# Antibody Fv designs against killer suppression protein HigA

The target is killer suppression protein HigA from Mycobacteriaceae.

Target sequence: MARLTASARVMQRDLGALRARKLAVRLAALRAVDFAVDLLPLPGRWHVLAGNWKGHMSADLDHPYRLLVRPREPAPLTGDGGIDWTATTAMTVVGIVDTH

Starting Fv sequence: VH: QVQLQQSDAELVKPGASVKISCKASGYTLAKYLMHWAKQKPEQGLEWIGYILLAIDFIKYNEKFKGKATLTADKSSSTAYMQLNSLTSEDSAVYFCKRSSLIHWGQGTTLTVSS VL: DIQMTQSPASLSVSVGETVTITCRASENIGRYLAWYQQKQGKSPQLLVYAVSYLADGVPSRFSGSGSGTQYSLKINSLQSEDFGSYYCQHNLGFPPTFGGGTRLEIK

The predicted pose of the binder on its target:
């Protein structure tokens, strides 16, 4: 929690007002849910990523930027070794990326 | 520790409105996702919608748009659901639930009778 | 909306028996499936999440399984406190929907 809060403050100082406002909303959503799957209906088009970003979720910021997150280690796994997003209770903010 | 205390049962006439309350204690209501659900004995459970004050977020199941209005008051730590234009189909038990593993309110029984 | 079809609607069994309740989704819901237990006059309580994970305090005689569109809740060696209603629920997207329920009565 303290590390996440510090990272958000620094990012807000380095970002434009729109991106910083959207980031604050996304971080509030991360704090507000008990399971990663509960993010899916929230604002920002939260979704699980595939391909090169397998093991991550993203949410929109100001176009074309997205907030990238992944499970805090150790990640809960399914029986076949993939990430169990419905069992994931903690997330790490990876950063802001242009995924377009 | 975390508790959700709902308002008492209501008996109302068709066409009226009712406002069900859900008082939260043991946590900061505004920071957590609140869910609302409807349960009729023969039809099981239906999800009504979500509210999260911290980001000014409310989302309704399409079936309940126009029927239900979700609000919350940070200062009183209370969430509300208003149901309008009541009919016998609205007779049910209504629950609030925090976005947590196990925290449901005790339920509020609404009976709409002529 | 994704429909959840639950069976049986009711079941009368004796203490010590093994019970299986099934739930079918109208489309693939993967691991986005939970089970709730509800005692008469009480609110629903989370029993199983993510298909097979037991909620805190749930006895090991409960187990969940399934994938795709077919899911089951199994209760081994039924206890008298297990009677009540059981509901499956998906949380893949919005809105989440529930099965019609299974009323479990102890003979």
């Amino acid at each position: 929690m303290a590390r996440l809060t510090a990272s958000a403050r620094v990012m807000q100082r380095d970002l434009g007002a729109l991106r910083a406002r959207k980031l604050a909303v996304r971080l509030a959503a991360l704090r507000a849910v008990d399971f990663a799957v509960d993010l899916l209906p929230l604002p920002g088009r939260w979704h699980v990523l595939a391909g090169n970003w397998k093991g991550h979720m993203s949410a929109d910021l100001d176009h074309p930027y997205r907030l990238l997150v992944r499970p805090r280690e150790p990640a809960p796994l399914t029986g076949d070794g993939g990430i169990d997003w419905t069992a994931t209770t903690a997330m790490t903010v990876v950063g802001i990326v242009d995924t377009h | 520790q975390v508790q959700l205390q709902q308002s008492d049962a209501e008996l109302v006439k068709p066409g009226a409105s009712v406002k069900i309350s859900c008082k939260a204690s043991g946590y900061t209501l505004a920071k957590y996702l609140m869910h609302w659900a409807k349960q009729k004995p023969e039809q099981g459970l239906e999800w009504i919608g979500y509210i999260l004050l911290a980001i000014d977020f409310i989302k309704y199941n399409e079936k309940f748009k126009g029927k239900a209005t979700l609000t919350a008051d940070k200062s009183s730590s209370t969430a509300y659901m208003q149901l309008n234009s009541l009919t016998s189909e609205d007779s049910a038990v209504y629950f609030c639930k925090r976005s947590s593993l196990i925290h449901w309110g005790q339920g509020t029984t609404l009976t709409v009778s002529s | 909306d994704i429909q959840m079809t639950q069976s049986p609607a009711s079941l009368s069994v004796s203490v010590g028996e093994t019970v299986t309740i099934t739930c079918r989704a109208s489309e693939n819901i993967g691991r986005y499936l939970a089970w709730y237990q509800q005692k008469q006059g009480k609110s629903p309580q989370l029993l199983v999440y993510a298909v097979s994970y037991l909620a805190d305090g749930v006895p090991s005689r409960f187990s969940g399984s399934g994938s795709g569109t077919q899911y089951s809740l199994k209760i081994n060696s039924l206890q008298s406190e297990d009677f009540g209603s059981y509901y499956c629920q998906h949380n893949l997207g919005f809105p989440p929907t529930f099965g019609g329920g299974t009323r479990l009565e102890i003979k």

All structures and outcomes below are computed predictions, and none has been tested experimentally.

## The CDR1 loops

The first design combines heavy-chain (HC) p.Lys31Glu with light-chain (LC) p.Arg31Lys, numbered sequentially along each chain. HC Lys31 only grazes target Arg31 and Ala32. LC Arg31 lies against target Thr78 and Asp84, forms a salt bridge with Asp84, and hydrogen-bonds to Thr86 through its backbone.

Together, the mutations have a neutral influence on predicted binding, and the starting Fv remains the parent sequence. HC Glu31 is as peripheral as the lysine it replaces, while LC Lys31 holds no steady contact. The arginine's interactions therefore appear dispensable here, unless the HC mutation offsets their loss.

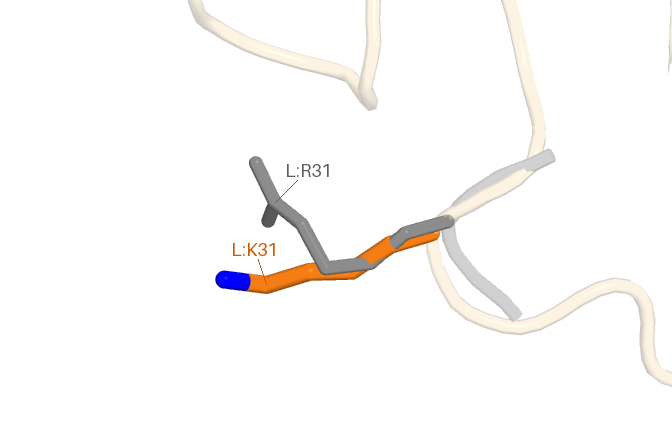
LC p.Arg31Lys, with the parent laid onto the new pose, the old side chain in gray and the new in orange; target residues, otherwise blue, are too distant to be drawn. These views use one predicted model apiece and draw its polar contacts as dashes; the text counts only contacts that most of the models share.

## The heavy-chain loops

In HC p.Phe57Arg/p.Leu101Glu, charged side chains replace hydrophobic ones. Phe57 in CDR-H2 rests on target Leu42 and Pro43, and Leu101 in CDR-H3 meets target Phe35.

The variant's predicted affinity decreases sharply, and the parent is kept. No reliable bound arrangement emerges, so new contacts cannot be assigned. Burying charges against nonpolar surfaces is a likely cost, although either mutation could be responsible.

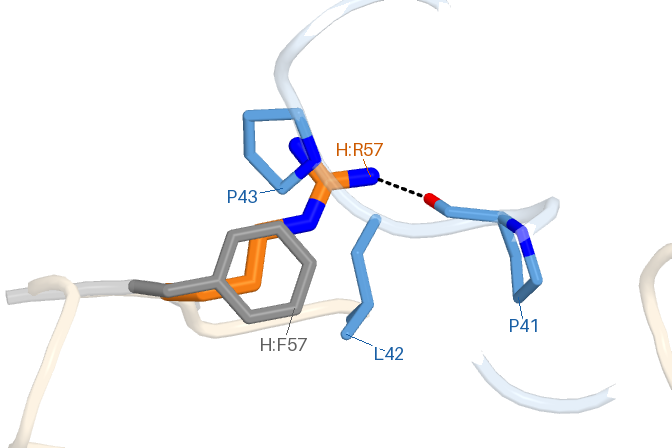
HC p.Phe57Arg with target Pro41, Leu42 and Pro43.

HC p.Ser100Gln lengthens a polar CDR-H3 side chain that has no consistent contact with the target in the starting Fv.

In terms of predicted binding, the variant is essentially unchanged, and the parent stays as it is. Gln100 just reaches target Asp38 and Pro41. HC Tyr50 takes over from HC Phe57 against target Leu42, and LC Tyr53 loses its hydrogen bond to the backbone of target Leu77. In this setting the glutamine seems to find no useful partner.

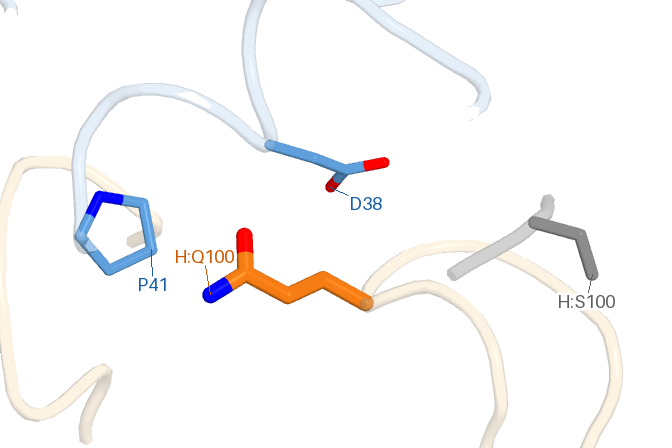
HC p.Ser100Gln with target Asp38 and Pro41, the parent laid onto the new pose.

HC p.Lys31Asp/p.Leu33Phe alters CDR-H1. Lys31 sits at the edge of target Arg31 and Ala32, whereas Leu33 contacts target Leu42 and shares a backbone-to-backbone hydrogen bond with Ala32.

This design is predicted to bind more tightly and becomes the parent sequence. Phe33 lies across target Ala32, Val33 and Leu42, and Asp31 only brushes Ala32. The hydrogen bond from position 33 is gone, but HC Ser99 now bonds to the Ala32 backbone. Contacts of HC Tyr50 with target Pro41 and HC Ile55 with Pro43 are lost, as is the bond from LC Tyr53 to Leu77. Fuller coverage of a nonpolar patch by the ring is a plausible explanation, though neither mutation is tested alone.

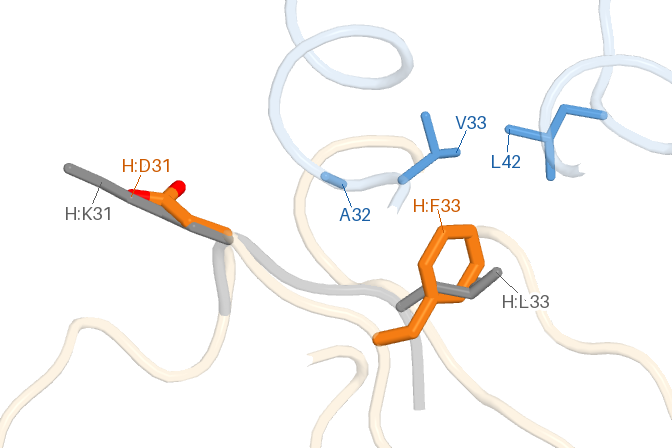
HC p.Lys31Asp/p.Leu33Phe with target Ala32, Val33 and Leu42.

## The light-chain contact surface, CDR-H2 and CDR-H3

LC p.Tyr49Ser/p.Asp56Gly shortens side chains in and beside CDR-L2. Framework residue Tyr49 sits against target Phe35 and Ala87, while Asp56 makes no lasting contact.

These mutations strongly disfavor predicted binding and are dropped. Neither new residue engages the target, and the Fv shifts. HC Ser99 loses its bond to target Ala32, and LC Arg31 no longer lies against Thr78 and Asp84. The tyrosine ring may help set the docking position, although added flexibility from glycine could also contribute.

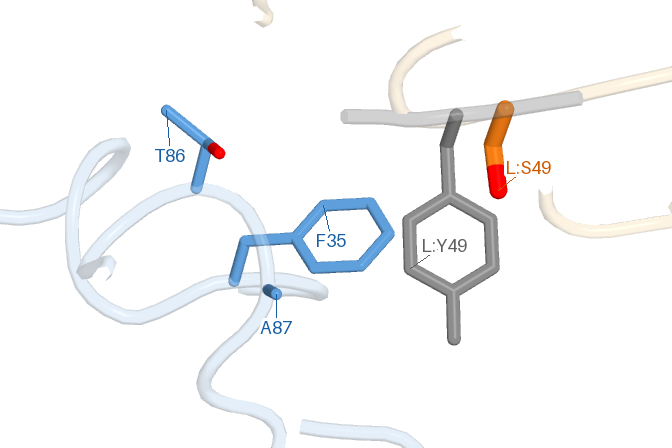
LC p.Tyr49Ser with target Phe35, Thr86 and Ala87.

The next design pairs HC p.Ser99Asn with LC p.Arg31Phe. Ser99 in CDR-H3 bonds to the backbone of target Ala32. LC Arg31 contacts target Thr78, pairs with Asp84 and makes a backbone hydrogen bond to Thr86.

Computed affinity decreases greatly, leaving the parent in place. The complex cannot be modelled with confidence. Asparagine may fit poorly where serine approaches the target backbone, and phenylalanine cannot complement an aspartate's charge, but these possibilities remain unresolved.

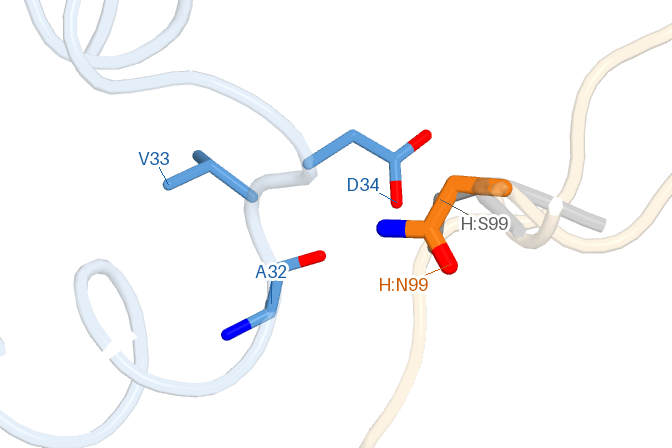
HC p.Ser99Asn with target Ala32, Val33 and Asp34, the variant laid onto the parent's pose.

HC p.Ser100Thr adds a methyl group to a serine that, in the current parent, lightly touches target Met1 and Asp34.

Binding-wise, the variant is predicted to be about the same, and it is not carried forward. Thr100 hydrogen-bonds to target Asp34 through its own backbone. That bond does not use the added methyl group, which suggests that threonine offers little beyond serine.

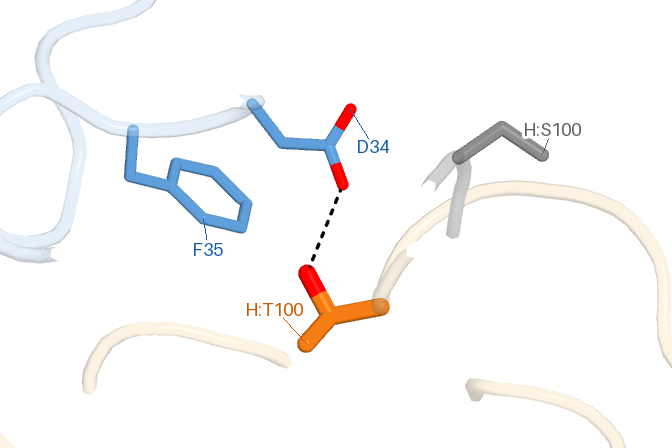
HC p.Ser100Thr with target Asp34 and Phe35, the parent laid onto the new pose.

HC p.Phe57Leu with LC p.Tyr49Arg replaces an aromatic residue on each chain. HC Phe57 covers target Leu42 and Pro43, and LC Tyr49 covers Phe35 and Ala87.

This binder is expected to hold the target more loosely, so the parent is retained. Leu57 keeps only the Pro43 contact. Arg49 forms a salt bridge with target Asp84 and both touches and hydrogen-bonds to Thr86. As the Fv moves, HC Tyr32 and the HC Phe33 backbone gain interactions with target Ala32, and HC Tyr50 reaches Leu42. However, HC Ser99 loses its bond to Ala32, and LC Arg31 gives up Asp84. The new salt bridge thus seems merely to replace an existing one, without repaying the lost aromatic packing.

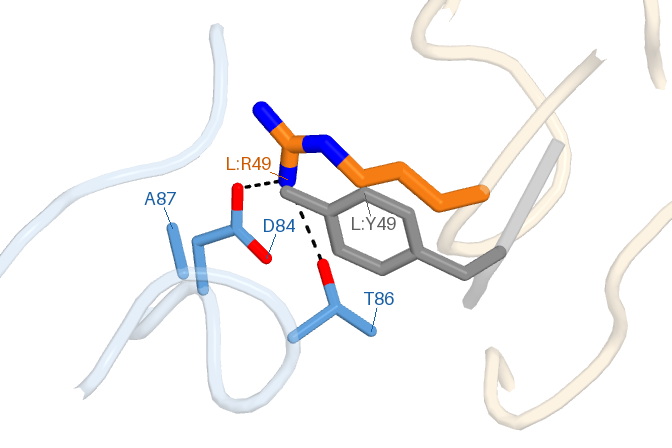
LC p.Tyr49Arg with target Asp84, Thr86 and Ala87, the parent laid onto the new pose.

## CDR-H3 and CDR-L1

HC p.Ser100Gln is now made on the parent carrying HC Asp31 and Phe33, where Ser100 grazes target Met1 and Asp34.

The mutation strongly favors predicted binding and joins the parent sequence. Gln100 fits against target Met1, Val33 and Asp34. Its side chain hydrogen-bonds to the backbone of target Arg31, Ala32 and Val33, and its own backbone bonds to Asp34. Glutamine probably succeeds because its amide both donates and accepts hydrogen bonds at a reach that serine and threonine lack. Since the same mutation is neutral in the starting Fv, the CDR-H1 mutations appear to position it for this site.

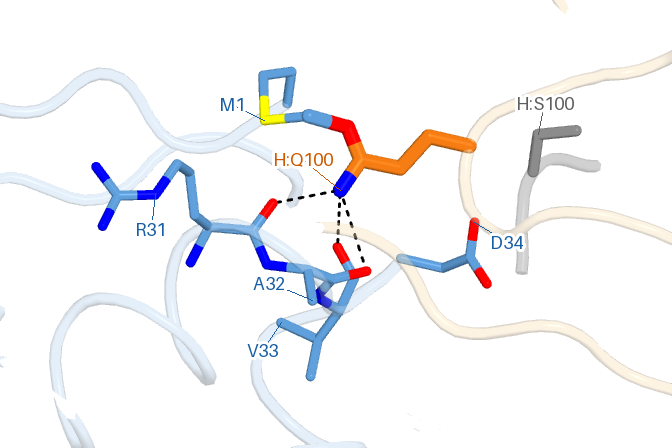
HC p.Ser100Gln with target Met1, Arg31, Ala32, Val33 and Asp34.

HC p.Gln100Tyr is combined with LC p.Arg31Lys. Gln100 bonds along the target backbone from Arg31 to Val33, while LC Arg31 contacts target Thr78 and forms a salt bridge with Asp84.

The variant's modelled affinity decreases steeply, and neither mutation is kept. Tyr100 retains the backbone bond to target Asp34 and meets Phe35, but the amide's network disappears. LC Lys31 only skims Asp84 and Thr86. Lysine is tolerated in the first design, so losing glutamine is the likelier cause, although the backgrounds differ.

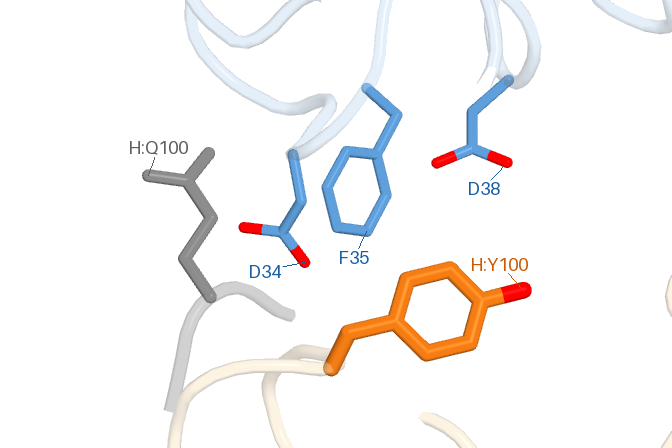
HC p.Gln100Tyr with target Asp34, Phe35 and Asp38, the parent laid onto the new pose.

## The light-chain loops and the edge of CDR-H1

LC p.Tyr32Asn puts a small amide in place of a CDR-L1 ring that rests on target Val37 and Thr86.

Predicted binding is effectively unchanged, and the parent stands. Asn32 makes only glancing contact with the same residues, and LC Arg31 moves its packing from target Thr78 to Thr86. This ring apparently adds little net benefit.

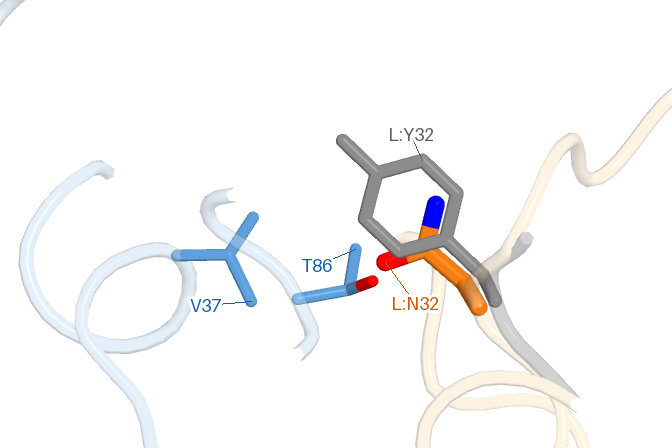
LC p.Tyr32Asn with target Val37 and Thr86.

HC p.Asp31Leu is paired with LC p.Tyr53Arg. HC Asp31 just reaches target Ala32, and LC Tyr53 in CDR-L2 lies against Ala87.

This design is predicted to bind far more loosely and is set aside. Leu31 stays marginal, near target Arg31 and Ala32. Arg53 keeps the Ala87 contact and adds a salt bridge with target Asp84 and a hydrogen bond to the Leu77 backbone. These contacts do not explain the loss, and neither mutation can be singled out.

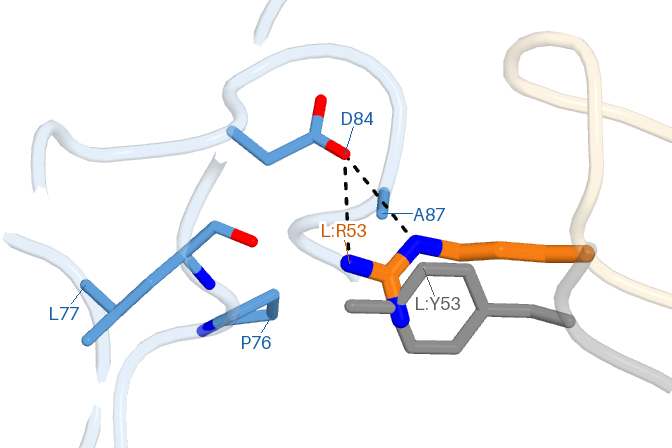
LC p.Tyr53Arg with target Pro76, Leu77, Asp84 and Ala87.

LC p.Tyr32Asn/p.Asn91Lys changes CDR-L1 and CDR-L3 together. Tyr32 contacts target Val37 and Thr86, and Asn91 brushes Asp38.

The pair favors predicted binding, and this design becomes the parent sequence. Asn32 and LC Arg31 behave as they do with p.Tyr32Asn alone, while Lys91 lightly touches target Phe35 and Asp38. Because p.Tyr32Asn is neutral by itself, the gain points to Lys91, at least alongside Asn32. Attraction to the negative charge of Asp38 is plausible, but no salt bridge is modelled.

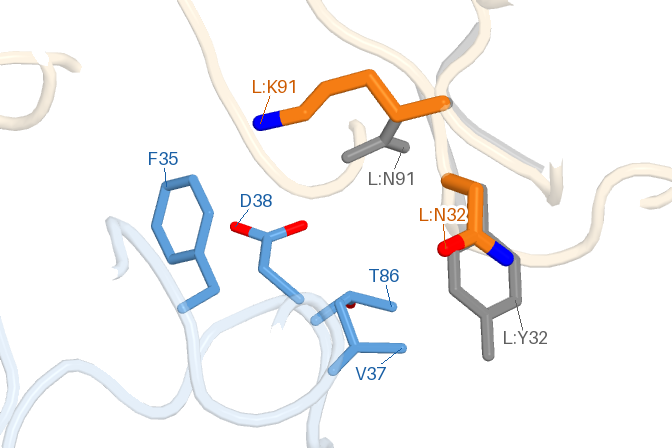
LC p.Tyr32Asn/p.Asn91Lys with target Phe35, Val37, Asp38 and Thr86.

## The heavy chain around target Ala32

HC p.Phe33Tyr/p.Ile55Phe enlarges side chains in CDR-H1 and CDR-H2. Phe33 spans target Ala32, Val33 and Leu42, and Ile55 meets Val25 on a target helix.

Predicted affinity decreases markedly, and the parent is kept. No dependable pose is obtained. A hydroxyl may be unwelcome in the nonpolar site around position 33, or a ring at position 55 may crowd the helix, but the design cannot distinguish between them.

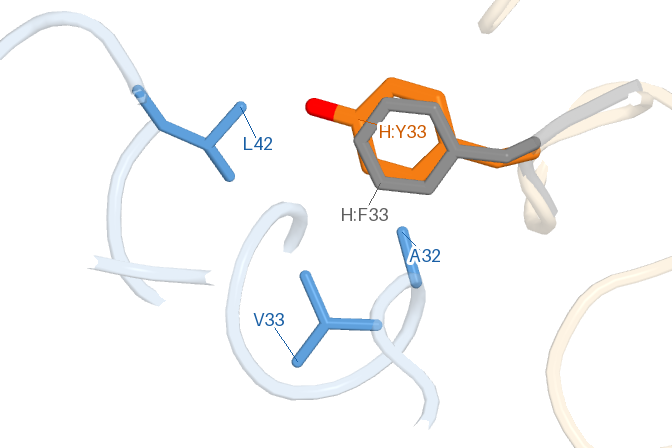
HC p.Phe33Tyr with target Ala32, Val33 and Leu42.

HC p.Asp31Glu/p.Gln100Ser lengthens the CDR-H1 acid and restores the original CDR-H3 serine. Asp31 grazes target Arg31 and Ala32. Gln100 bonds to the target backbone from Arg31 to Val33, lies against Val33 and Asp34, and makes a backbone bond to Asp34.

In predicted binding the variant is impaired, and it is not adopted. Glu31 remains peripheral. Ser100 bonds to target Asp34 through both backbone and side chain, but is probably too short to replace glutamine's network. That reading agrees with the earlier gain from glutamine alone, though Glu31 may also play a part.

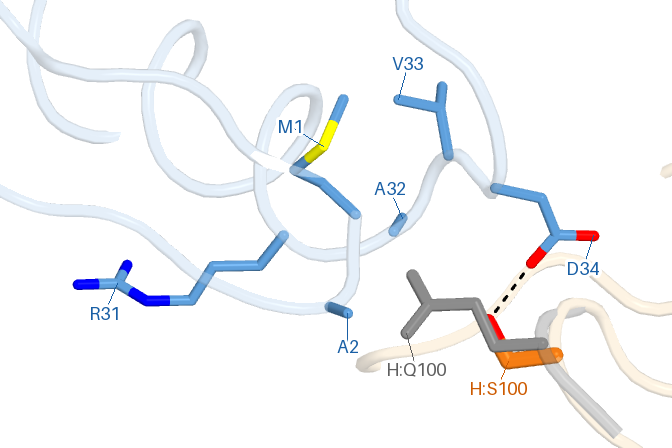
HC p.Gln100Ser with target Met1, Ala2, Arg31, Ala32, Val33 and Asp34.

## The whole interface

The best design carries HC p.Lys31Asp/p.Leu33Phe/p.Ser100Gln and LC p.Tyr32Asn/p.Asn91Lys. Its predicted binding is far better than that of the starting Fv, and its interface is modelled with confidence.

Final sequence: VH: QVQLQQSDAELVKPGASVKISCKASGYTLADYFMHWAKQKPEQGLEWIGYILLAIDFIKYNEKFKGKATLTADKSSSTAYMQLNSLTSEDSAVYFCKRSQLIHWGQGTTLTVSS VL: DIQMTQSPASLSVSVGETVTITCRASENIGRNLAWYQQKQGKSPQLLVYAVSYLADGVPSRFSGSGSGTQYSLKINSLQSEDFGSYYCQHKLGFPPTFGGGTRLEIK

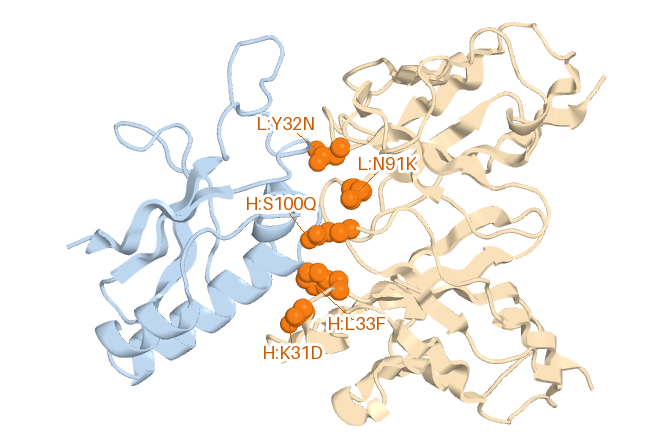
The final complex, with the target in pale blue, the binder in pale orange and side chains that differ from the start as orange spheres.

The predictions favor a binder that hydrogen-bonds to the target backbone from Arg31 to Val33 and covers the adjoining nonpolar surface. Glutamine at HC 100 is the clearest preference, seen when HC Asp31 and Phe33 are present, with the small HC Ser99 bonding beside it. HC Phe33, Leu52, Ile55 and Phe57 supply hydrophobic cover over target Val25, Ala32, Val33, Leu42 and Pro43.

On the light chain, the favored designs keep Tyr49, Ala50 and Tyr53 against target Phe35, Thr86 and Ala87. Lysine at LC 91, alongside Asn32, is favored near target Asp38. LC Arg31 pairs with target Asp84, although that salt bridge is not shown to be essential.

The changes to avoid, each tested only in combination, are charges at HC 57 and 101, larger residues in place of HC Phe33, Ile55 or Ser99, and replacement of HC Gln100, LC Tyr49 or LC Tyr53. Both designs that bring a new arginine to target Asp84 lose predicted affinity, so an added salt bridge is not enough reason to give up an aromatic contact.